# Antibody Fv substitutions against a Devosiaceae histidine kinase

The target is a histidine kinase from Devosiaceae, possibly a single domain of it.

Target sequence (residues cited without a chain prefix): MKPVTLPHPLYVQARGHLEQAIAVLSREPDAAPLIRLLDEAIDIAIELAHLPPSDITILRLTPSDEVRDKTGQE

Starting Fv (heavy chain HC and light chain LC, each numbered sequentially): VH: QVQLKESGPGLVAPSQSLSITCTVSGFEFRYVSAHWVRQPPGKGLEWLGIIKASGATSYDSALMSRLSISKDNSKSQVFLKMNSLQSTDTAMYYCASYDILQVPPQAYWGQGTLVTVSA VL: DVLMTQTPLSLPVSLGDQASISCRSSQILQHGNRNAKLEWYLQKPGQSPKLLIYKASYRYSGVPDRFSGSGSGTDFTLKISGVEAEDLGVYYCFQSSENPYTFGGGTQLEIK

Predicted starting complex, target first:
Amino acid sequence: MKPVTLPHPLYVQARGHLEQAIAVLSREPDAAPLIRLLDEAIDIAIELAHLPPSDITILRLTPSDEVRDKTGQE
Amino acid sequence: QVQLKESGPGLVAPSQSLSITCTVSGFEFRYVSAHWVRQPPGKGLEWLGIIKASGATSYDSALMSRLSISKDNSKSQVFLKMNSLQSTDTAMYYCASYDILQVPPQAYWGQGTLVTVSA
Amino acid sequence: DVLMTQTPLSLPVSLGDQASISCRSSQILQHGNRNAKLEWYLQKPGQSPKLLIYKASYRYSGVPDRFSGSGSGTDFTLKISGVEAEDLGVYYCFQSSENPYTFGGGTQLEIK
């Protein structure tokens, strides 16, 4: 059974800011290439928000001493 | 250098199950999302389902009771299982995948595998 | 489910003509100020489909600029300026804005 993960809140928040940037720029014809890049970035943010953490980001260790402990030693 | 290859059973008897494997290379598989699409001979494309990089799945409404899509990141493989085959399930079966981080996006299709449902 | 209706079903052209293919959805596909997740594919005989246009109007890498996509809401159009022999085949629209995702029925582009 595959685990269900909650969306990563920073990507959710970043998506909202990107959507606002597109809305601000929507009246500016010269902004079309920028809007395209922002639109594509939102798709990435949506996908990343739902990815499970990497083994490194699963630092179930809260100490700040090292990243290597991501090897699953808990 | 991305390559996708579907591998399936060819001929299947009615009421049996279908299993097709799509082997994907050239991507970091953690970031792979994949669709399954079929095409009956002489007919149009029919979307079956998707498995996202996250592992989340979605299926065609009419077929969802018979379909299962899964993936194995360690083998770089995506799987389609379909139960209770009928002659109307005869089709070319494609996997189509993309890297969710690719800009601009690049969708890659396998060459397909023909599945014939015949007594 | 979103029904995607393509017209025409068959489009005979002479080389060099402009071709125009319509795709209409049974629901609005657009969300806010972002382009709809609407794609156009070409399937040549004996080949897998190839992506031409994504998000309604963004041309995929390597696709000639004679291909252009437009539209929003429920009405989408693929235009081909100056049709070449390599453009012949079946064109499909595909929406991935709403689950389940759906293809249009296809439009065959052929020489008259």

All structures and effects on binding are computed estimates, not measurements.

## HC S54I, LC N35R and LC K55R

With these three substitutions, the binder is predicted to bind far worse than the starting design, which remains the running best. Originally, HC Ser54 in CDR-H2 rests against target His50, LC Asn35 in CDR-L1 grazes Asp39, and LC Lys55 in CDR-L2 forms salt bridges with Asp39 and Asp43. The mutant has no reliable pose. All three replacements are larger, so crowding is plausible, but none can be singled out.

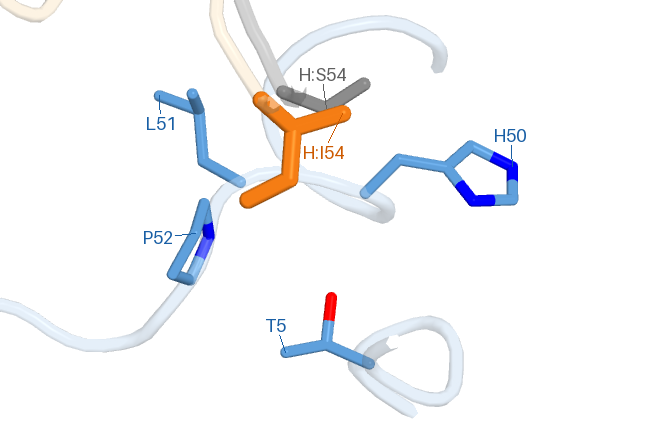
HC S54I laid onto the earlier pose near target Thr5, His50, Leu51 and Pro52, with the old side chain gray, the new one orange and target residues blue. Throughout, dashed lines are the polar contacts of just the one model drawn; the text follows the consensus of the predictions, so the two can differ.

## HC T57Y, HC P105R and LC N33Y

Once these substitutions are introduced, the modelled interaction strengthens, and the mutant becomes the running best. In CDR-H2, HC Tyr57 lies against target Lys2 and makes a backbone-to-backbone hydrogen bond with it, where threonine had no stable contact. In CDR-H3, HC Arg105 replaces a proline that only brushed Glu40 and forms a salt bridge with Glu47, which also gains a hydrogen bond from HC Tyr98. LC Tyr33 extends the asparagine's contact with Ala23 to Ser26. Added packing and charge pairing may both contribute.

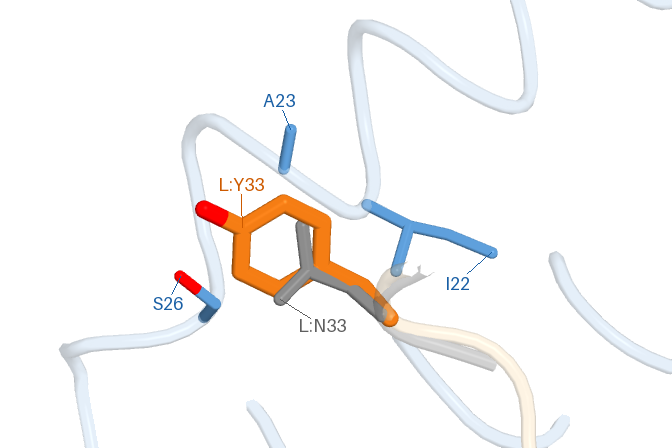
LC N33Y beside target Ile22, Ala23 and Ser26.

## LC K37R

The LC K37R mutant is expected to associate with the target about as readily as the running best and is not retained. Either basic residue at this CDR-L1 position pairs with target Asp43, suggesting that charge matters more than shape. Nearby, LC Arg34 and LC Tyr58 lose hydrogen bonds to Asp39 without evident cost.

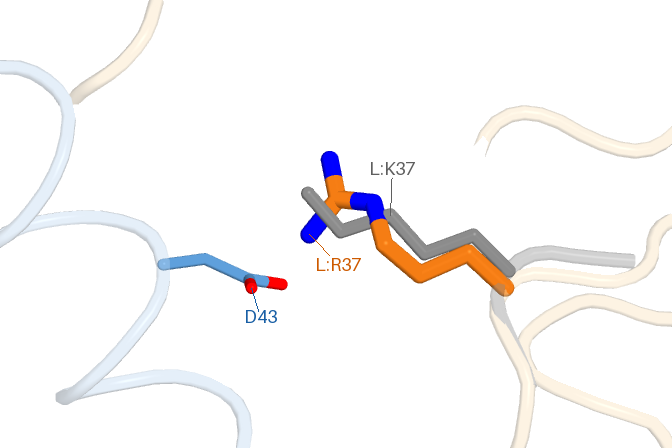
LC K37R beside target Asp43.

## LC K55N

Judged against the running best, LC K55N confers essentially no change in predicted binding and is set aside. The lysine's salt bridges to target Asp39 and Asp43 give way to a hydrogen bond with Asp39. HC Arg105 also loses Glu47, while HC Val103 gains packing on Ile44. Other basic LC residues around the aspartates may make this lysine dispensable.

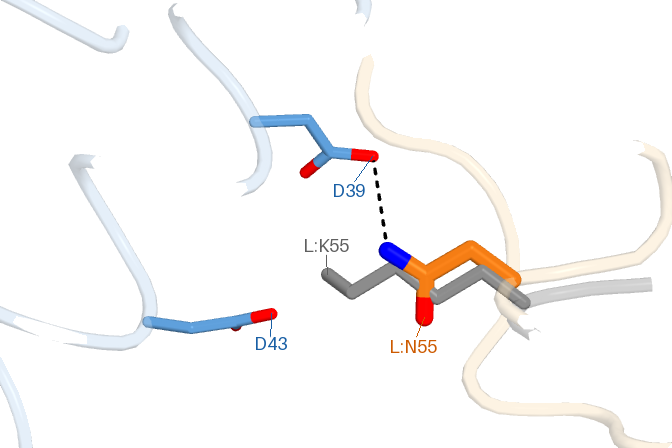
LC K55N beside target Asp39 and Asp43.

## HC R30V

The modelled hold of HC R30V on the target is neither firmer nor looser, so arginine stays. In CDR-H1, HC Arg30 lies along target Leu51 and Ser54 and hydrogen-bonds to Ser54 and the Pro52 backbone. Valine makes no lasting contact, which suggests that the arginine gains little from this target loop.

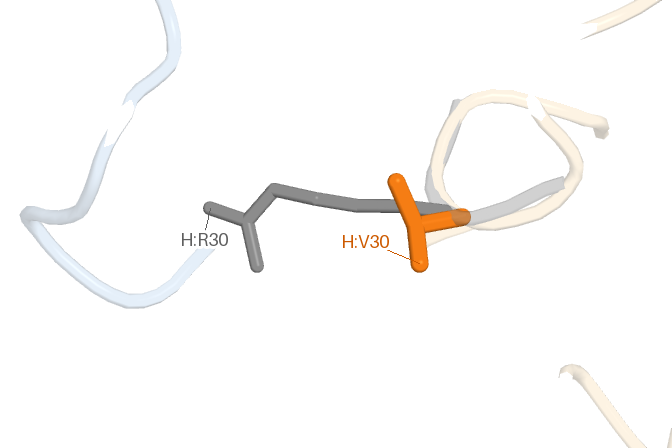
HC R30V, with the old binder laid onto the new pose and no target residue close enough to draw.

## HC Y57T, LC Y33N and LC N35P

With this combination, the complex is computed to be about as stable as before, and the running best stands. HC Thr57 gives up the backbone bond to target Lys2, whereas LC Asn33 still reaches Ala23 and Ser26. LC Pro35, which has no backbone NH, trades a backbone hydrogen bond to Asp39 for packing. Neither reverted tyrosine appears essential, although the proline could mask a loss.

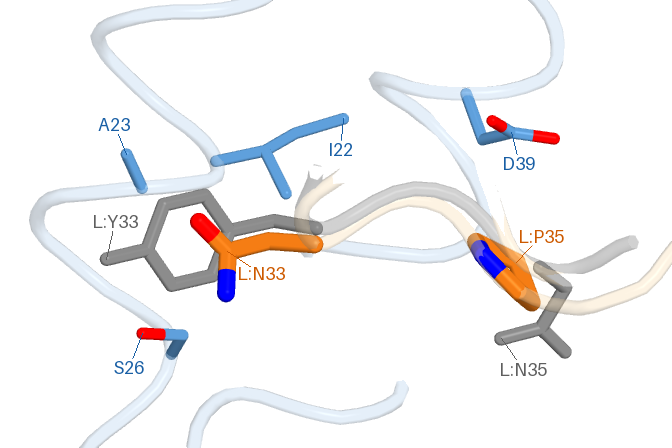
LC Y33N and LC N35P near target Ile22, Ala23, Ser26 and Asp39.

## HC S33V

HC S33V leaves the binder binding about as well as before in the prediction and is not kept. The CDR-H1 serine hydrogen-bonds to target Glu47, which valine only skims. HC Tyr98 and HC Arg105 also lose their bonds to Glu47, and LC Lys37 loses Asp43. New packing of HC Tyr57 on Met1 and HC Leu101 on Leu59 may compensate.

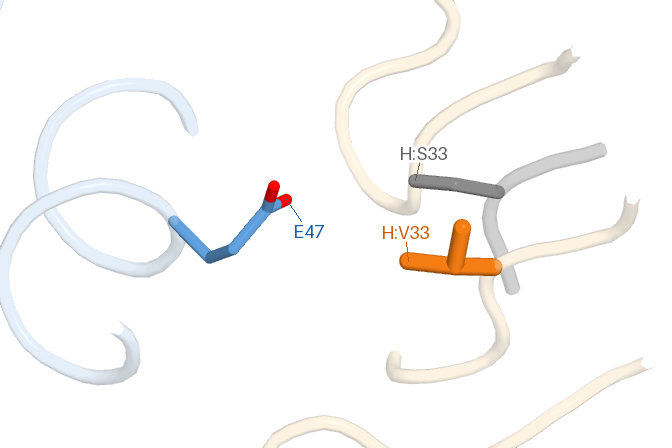
HC S33V beside target Glu47.

## HC Y57K

After HC Y57K is introduced, the predicted interaction persists largely unaltered, and tyrosine is retained. The lysine loses both the packing and the backbone bond with target Lys2, and the LC Lys37 bridge to Asp43 disappears. As with the threonine reversion, contact between this position and the target's N-terminus seems optional.

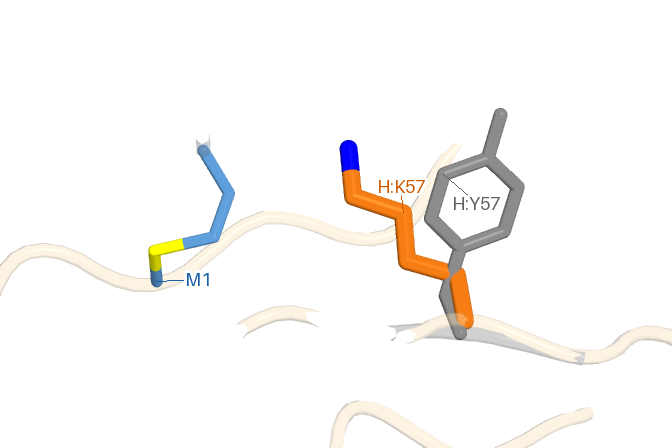
HC Y57K near target Met1, with the old binder laid onto the new pose.

## HC S33K, HC I50L and HC S58T

This mutant is predicted to associate about as readily as the running best and does not replace it. HC Lys33 converts the serine's hydrogen bond with target Glu47 into a salt bridge, but the pose shifts, and HC Tyr98 and HC Arg105 lose their bonds to that glutamate. One partner may simply displace others. In CDR-H2, HC position 50 stays out of contact, and HC Thr58 loses the serine's packing on Met1.

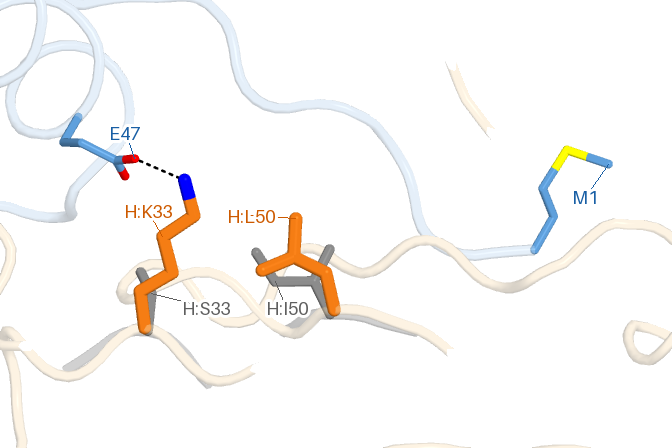
HC S33K and HC I50L near target Met1 and Glu47.

## HC R105A, LC Y54W and LC Y58G

Together these substitutions confer no appreciable change in modelled binding and are not carried forward. HC Ala105 loses the salt bridge to target Glu47 but makes a backbone hydrogen bond to Glu40. In the framework, LC Trp54 packs against Arg36 and Glu40 in place of the tyrosine's hydrogen bonds. In CDR-L2, LC Gly58 loses a bond to Asp39 and most contact with Arg36. Extra packing, including LC Tyr33 on Ile22, may offset these losses.

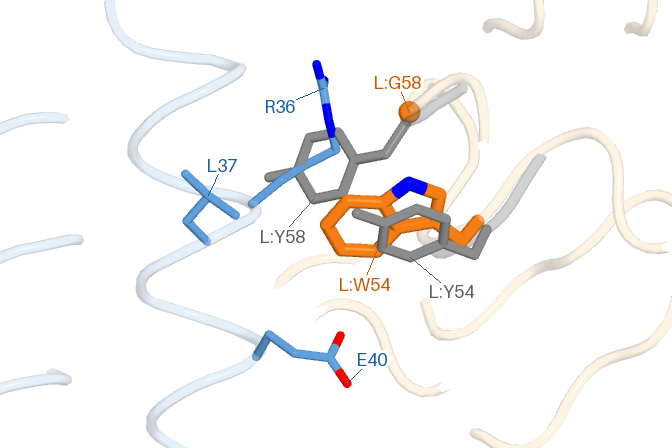
LC Y54W and LC Y58G near target Arg36, Leu37 and Glu40, with the old binder laid onto the new pose.

## HC S54M, HC L101D and LC R34K

This mutant's predicted hold on the target is far looser than that of the running best, and it is discarded. Beforehand, HC Ser54 touches target His50, and HC Leu101 in CDR-H3 packs against Leu48. LC Arg34 in CDR-L1, though close to the like-charged Arg15, bridges Asp39 and Asp43 and lies against Ile42. No dependable pose emerges afterward. Methionine could crowd His50, aspartate suits a leucine neighbor poorly, and lysine lacks arginine's broad hydrogen-bonding group, so any of them could be responsible.

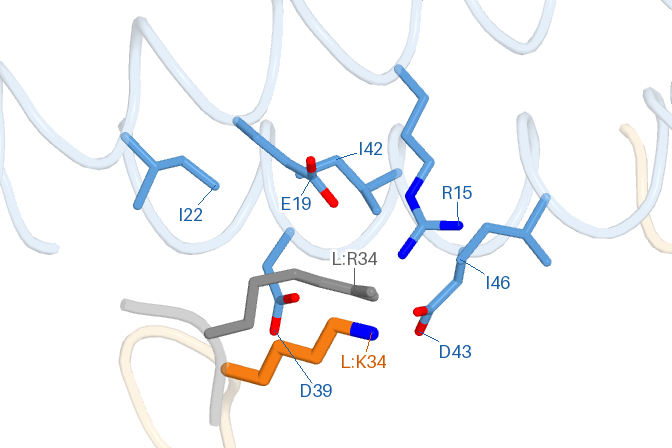
LC R34K among target Arg15, Glu19, Ile22, Asp39, Ile42, Asp43 and Ile46.

## HC E28Q

If the binder acquires HC E28Q, the complex is expected to be about as stable as before, so glutamate stays. Neither residue at this CDR-H1 position contacts the target consistently, which probably explains why removing the charge matters little.

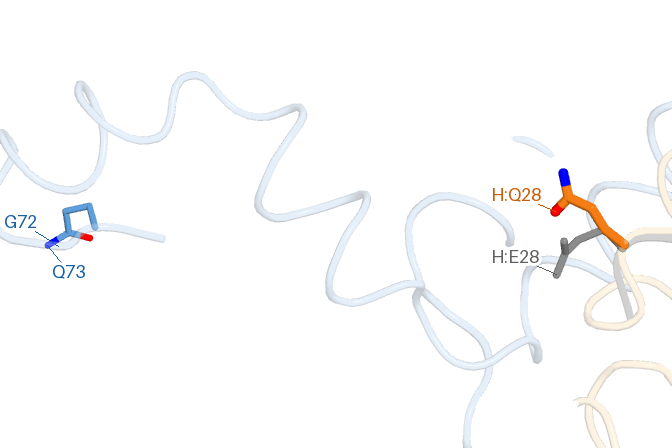
HC E28Q near target Gly72 and Gln73.

## LC Y54E

With LC Y54E, the binder is predicted to bind about as well as before, and the substitution is dropped. The tyrosine hydrogen-bonds to target Arg36 and Glu40. Glutamate forms a salt bridge with Arg36 but sits near the negative charge of Glu40, so attraction and repulsion may cancel.

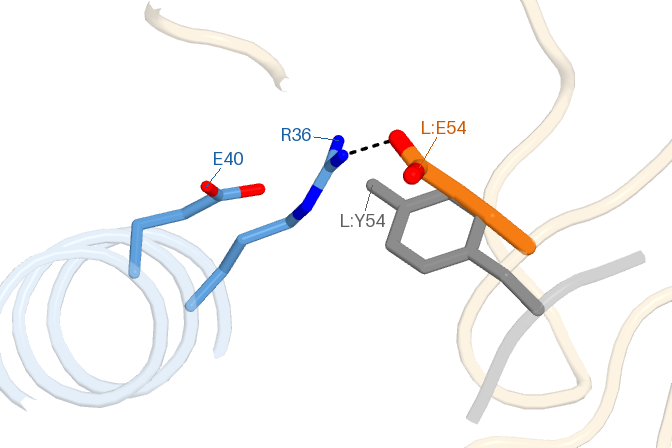
LC Y54E beside target Arg36 and Glu40.

## LC N35L

Once LC N35L is introduced, the computed interaction strengthens, making this mutant the running best. Leucine keeps the backbone hydrogen bond to target Asp39 and adds packing against Arg36 and Asp39. The gain comes although LC Tyr54 loses Glu40 and LC Tyr58 loses its bond to Asp39. Leucine probably covers the nonpolar stems of these charged helix residues better than asparagine or the compact proline tried earlier.

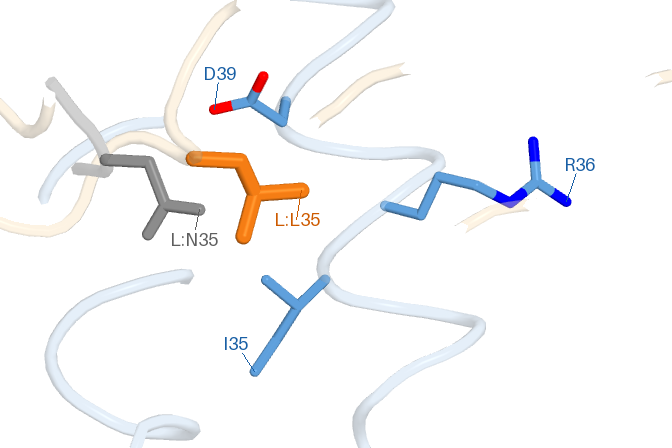
LC N35L beside target Ile35, Arg36 and Asp39.

## HC S33N, HC S54T and HC L101W

This mutant is predicted to associate less readily than the running best and is rejected. HC Asn33 preserves the hydrogen bond to target Glu47, though HC Tyr98 loses its own. HC Thr54 touches Leu51 as well as His50, and HC Trp101 reaches Ile44 as well as Leu48. These broader contacts do not explain the decline. Every mutant that enlarges HC Ser54 has fared worse, hinting at limited room, but each carries other substitutions.

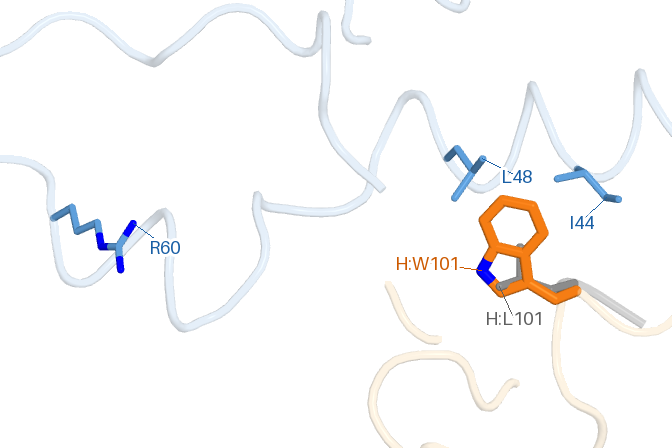
HC L101W near target Ile44, Leu48 and Arg60.

## HC A56L, HC S58A and LC S97L

Judged against the running best, these substitutions confer improved predicted binding, and all three are carried forward. In CDR-H2, HC Leu56 keeps the alanine's contacts with target Met1 and Pro3 and also reaches His50. HC Ala58 retains only marginal contact with Met1, and LC position 97 in CDR-L3 has no steady contact with either side chain. Nonpolar packing between the target's N-terminus and helix end is a plausible source of the gain, but no mutant isolates it.

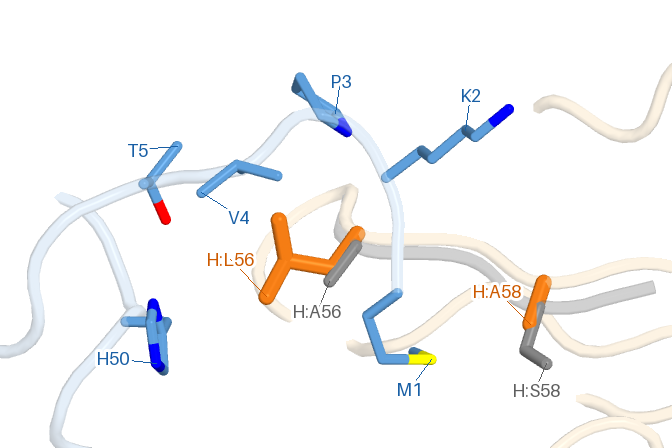
HC A56L and HC S58A near target Met1 through Thr5 and His50.

## HC R30F

The modelled hold of HC R30F is about as firm as that of the running best, which is kept. Phenylalanine packs against target Leu51 and Pro52, giving up the arginine's contact with Ser54 and its hydrogen bond to the Pro52 backbone. Together with the valine result, this indicates a permissive position.

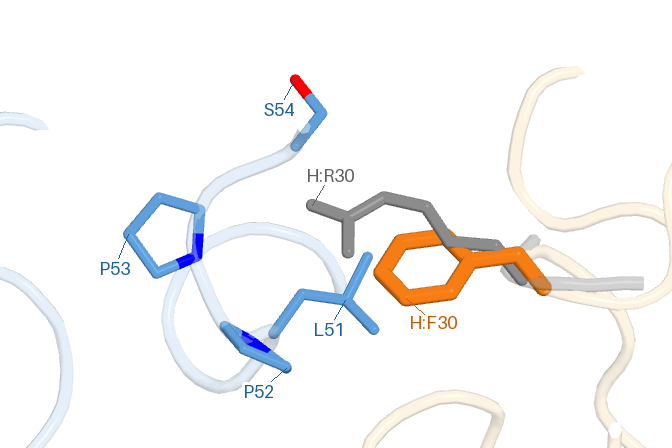
HC R30F beside target Leu51, Pro52, Pro53 and Ser54.

## HC Y98I

With HC Y98I, the predicted complex is about as stable as before, and the substitution is not adopted. The CDR-H3 tyrosine packs against and hydrogen-bonds to target Glu47, whereas isoleucine makes no persistent contact. HC Ser33 loses its bond to Glu47 too. The remaining HC Arg105 salt bridge may suffice.

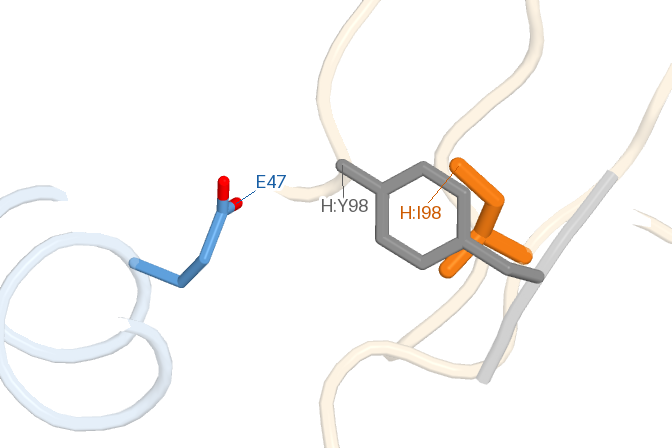
HC Y98I beside target Glu47.

## Final design and target preferences

The best design combines HC A56L, T57Y, S58A and P105R with LC N33Y, N35L and S97L. It is predicted to bind far better than the starting Fv, with a confidently modelled interface.

Final Fv: VH: QVQLKESGPGLVAPSQSLSITCTVSGFEFRYVSAHWVRQPPGKGLEWLGIIKASGLYAYDSALMSRLSISKDNSKSQVFLKMNSLQSTDTAMYYCASYDILQVPRQAYWGQGTLVTVSA VL: DVLMTQTPLSLPVSLGDQASISCRSSQILQHGYRLAKLEWYLQKPGQSPKLLIYKASYRYSGVPDRFSGSGSGTDFTLKISGVEAEDLGVYYCFQSLENPYTFGGGTQLEIK

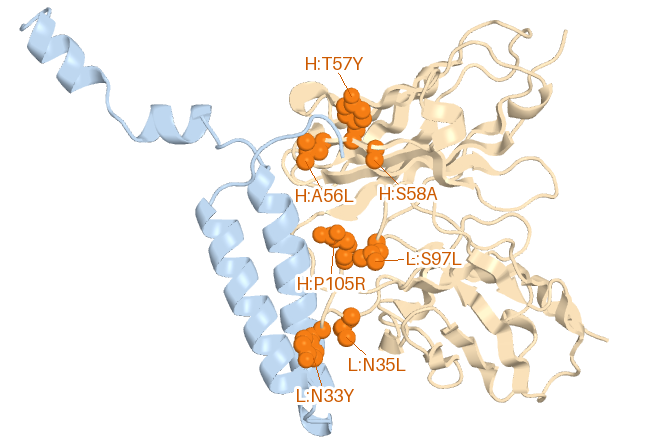
The final complex, with the target pale blue, the binder pale orange and side chains that differ from the start as orange spheres.

The predictions favor basic residues at LC 34, 37 and 55 facing target Asp39 and Asp43, although LC 37 accepts lysine or arginine and LC Lys55 can be spared. Beside them, leucine at LC 35 packs on Ile35, Arg36 and Asp39, and is the only substitution shown to improve predicted binding alone. Target Glu47 takes hydrogen-bond donors or a positive charge from HC 33, 98 and 105, none of which seems individually essential. Nonpolar side chains suit HC 56, against Met1, Pro3 and His50, and HC 101, against Leu48. HC 28, HC 30, HC 57 and LC 54 tolerate the alternatives tried.

The predictions argue for caution in enlarging HC Ser54, replacing HC Leu101 with a charged or bulky residue, or altering LC Arg34, and against pairing arginines at LC 35 and 55. These warnings all come from combined mutants, so the responsible substitutions remain uncertain.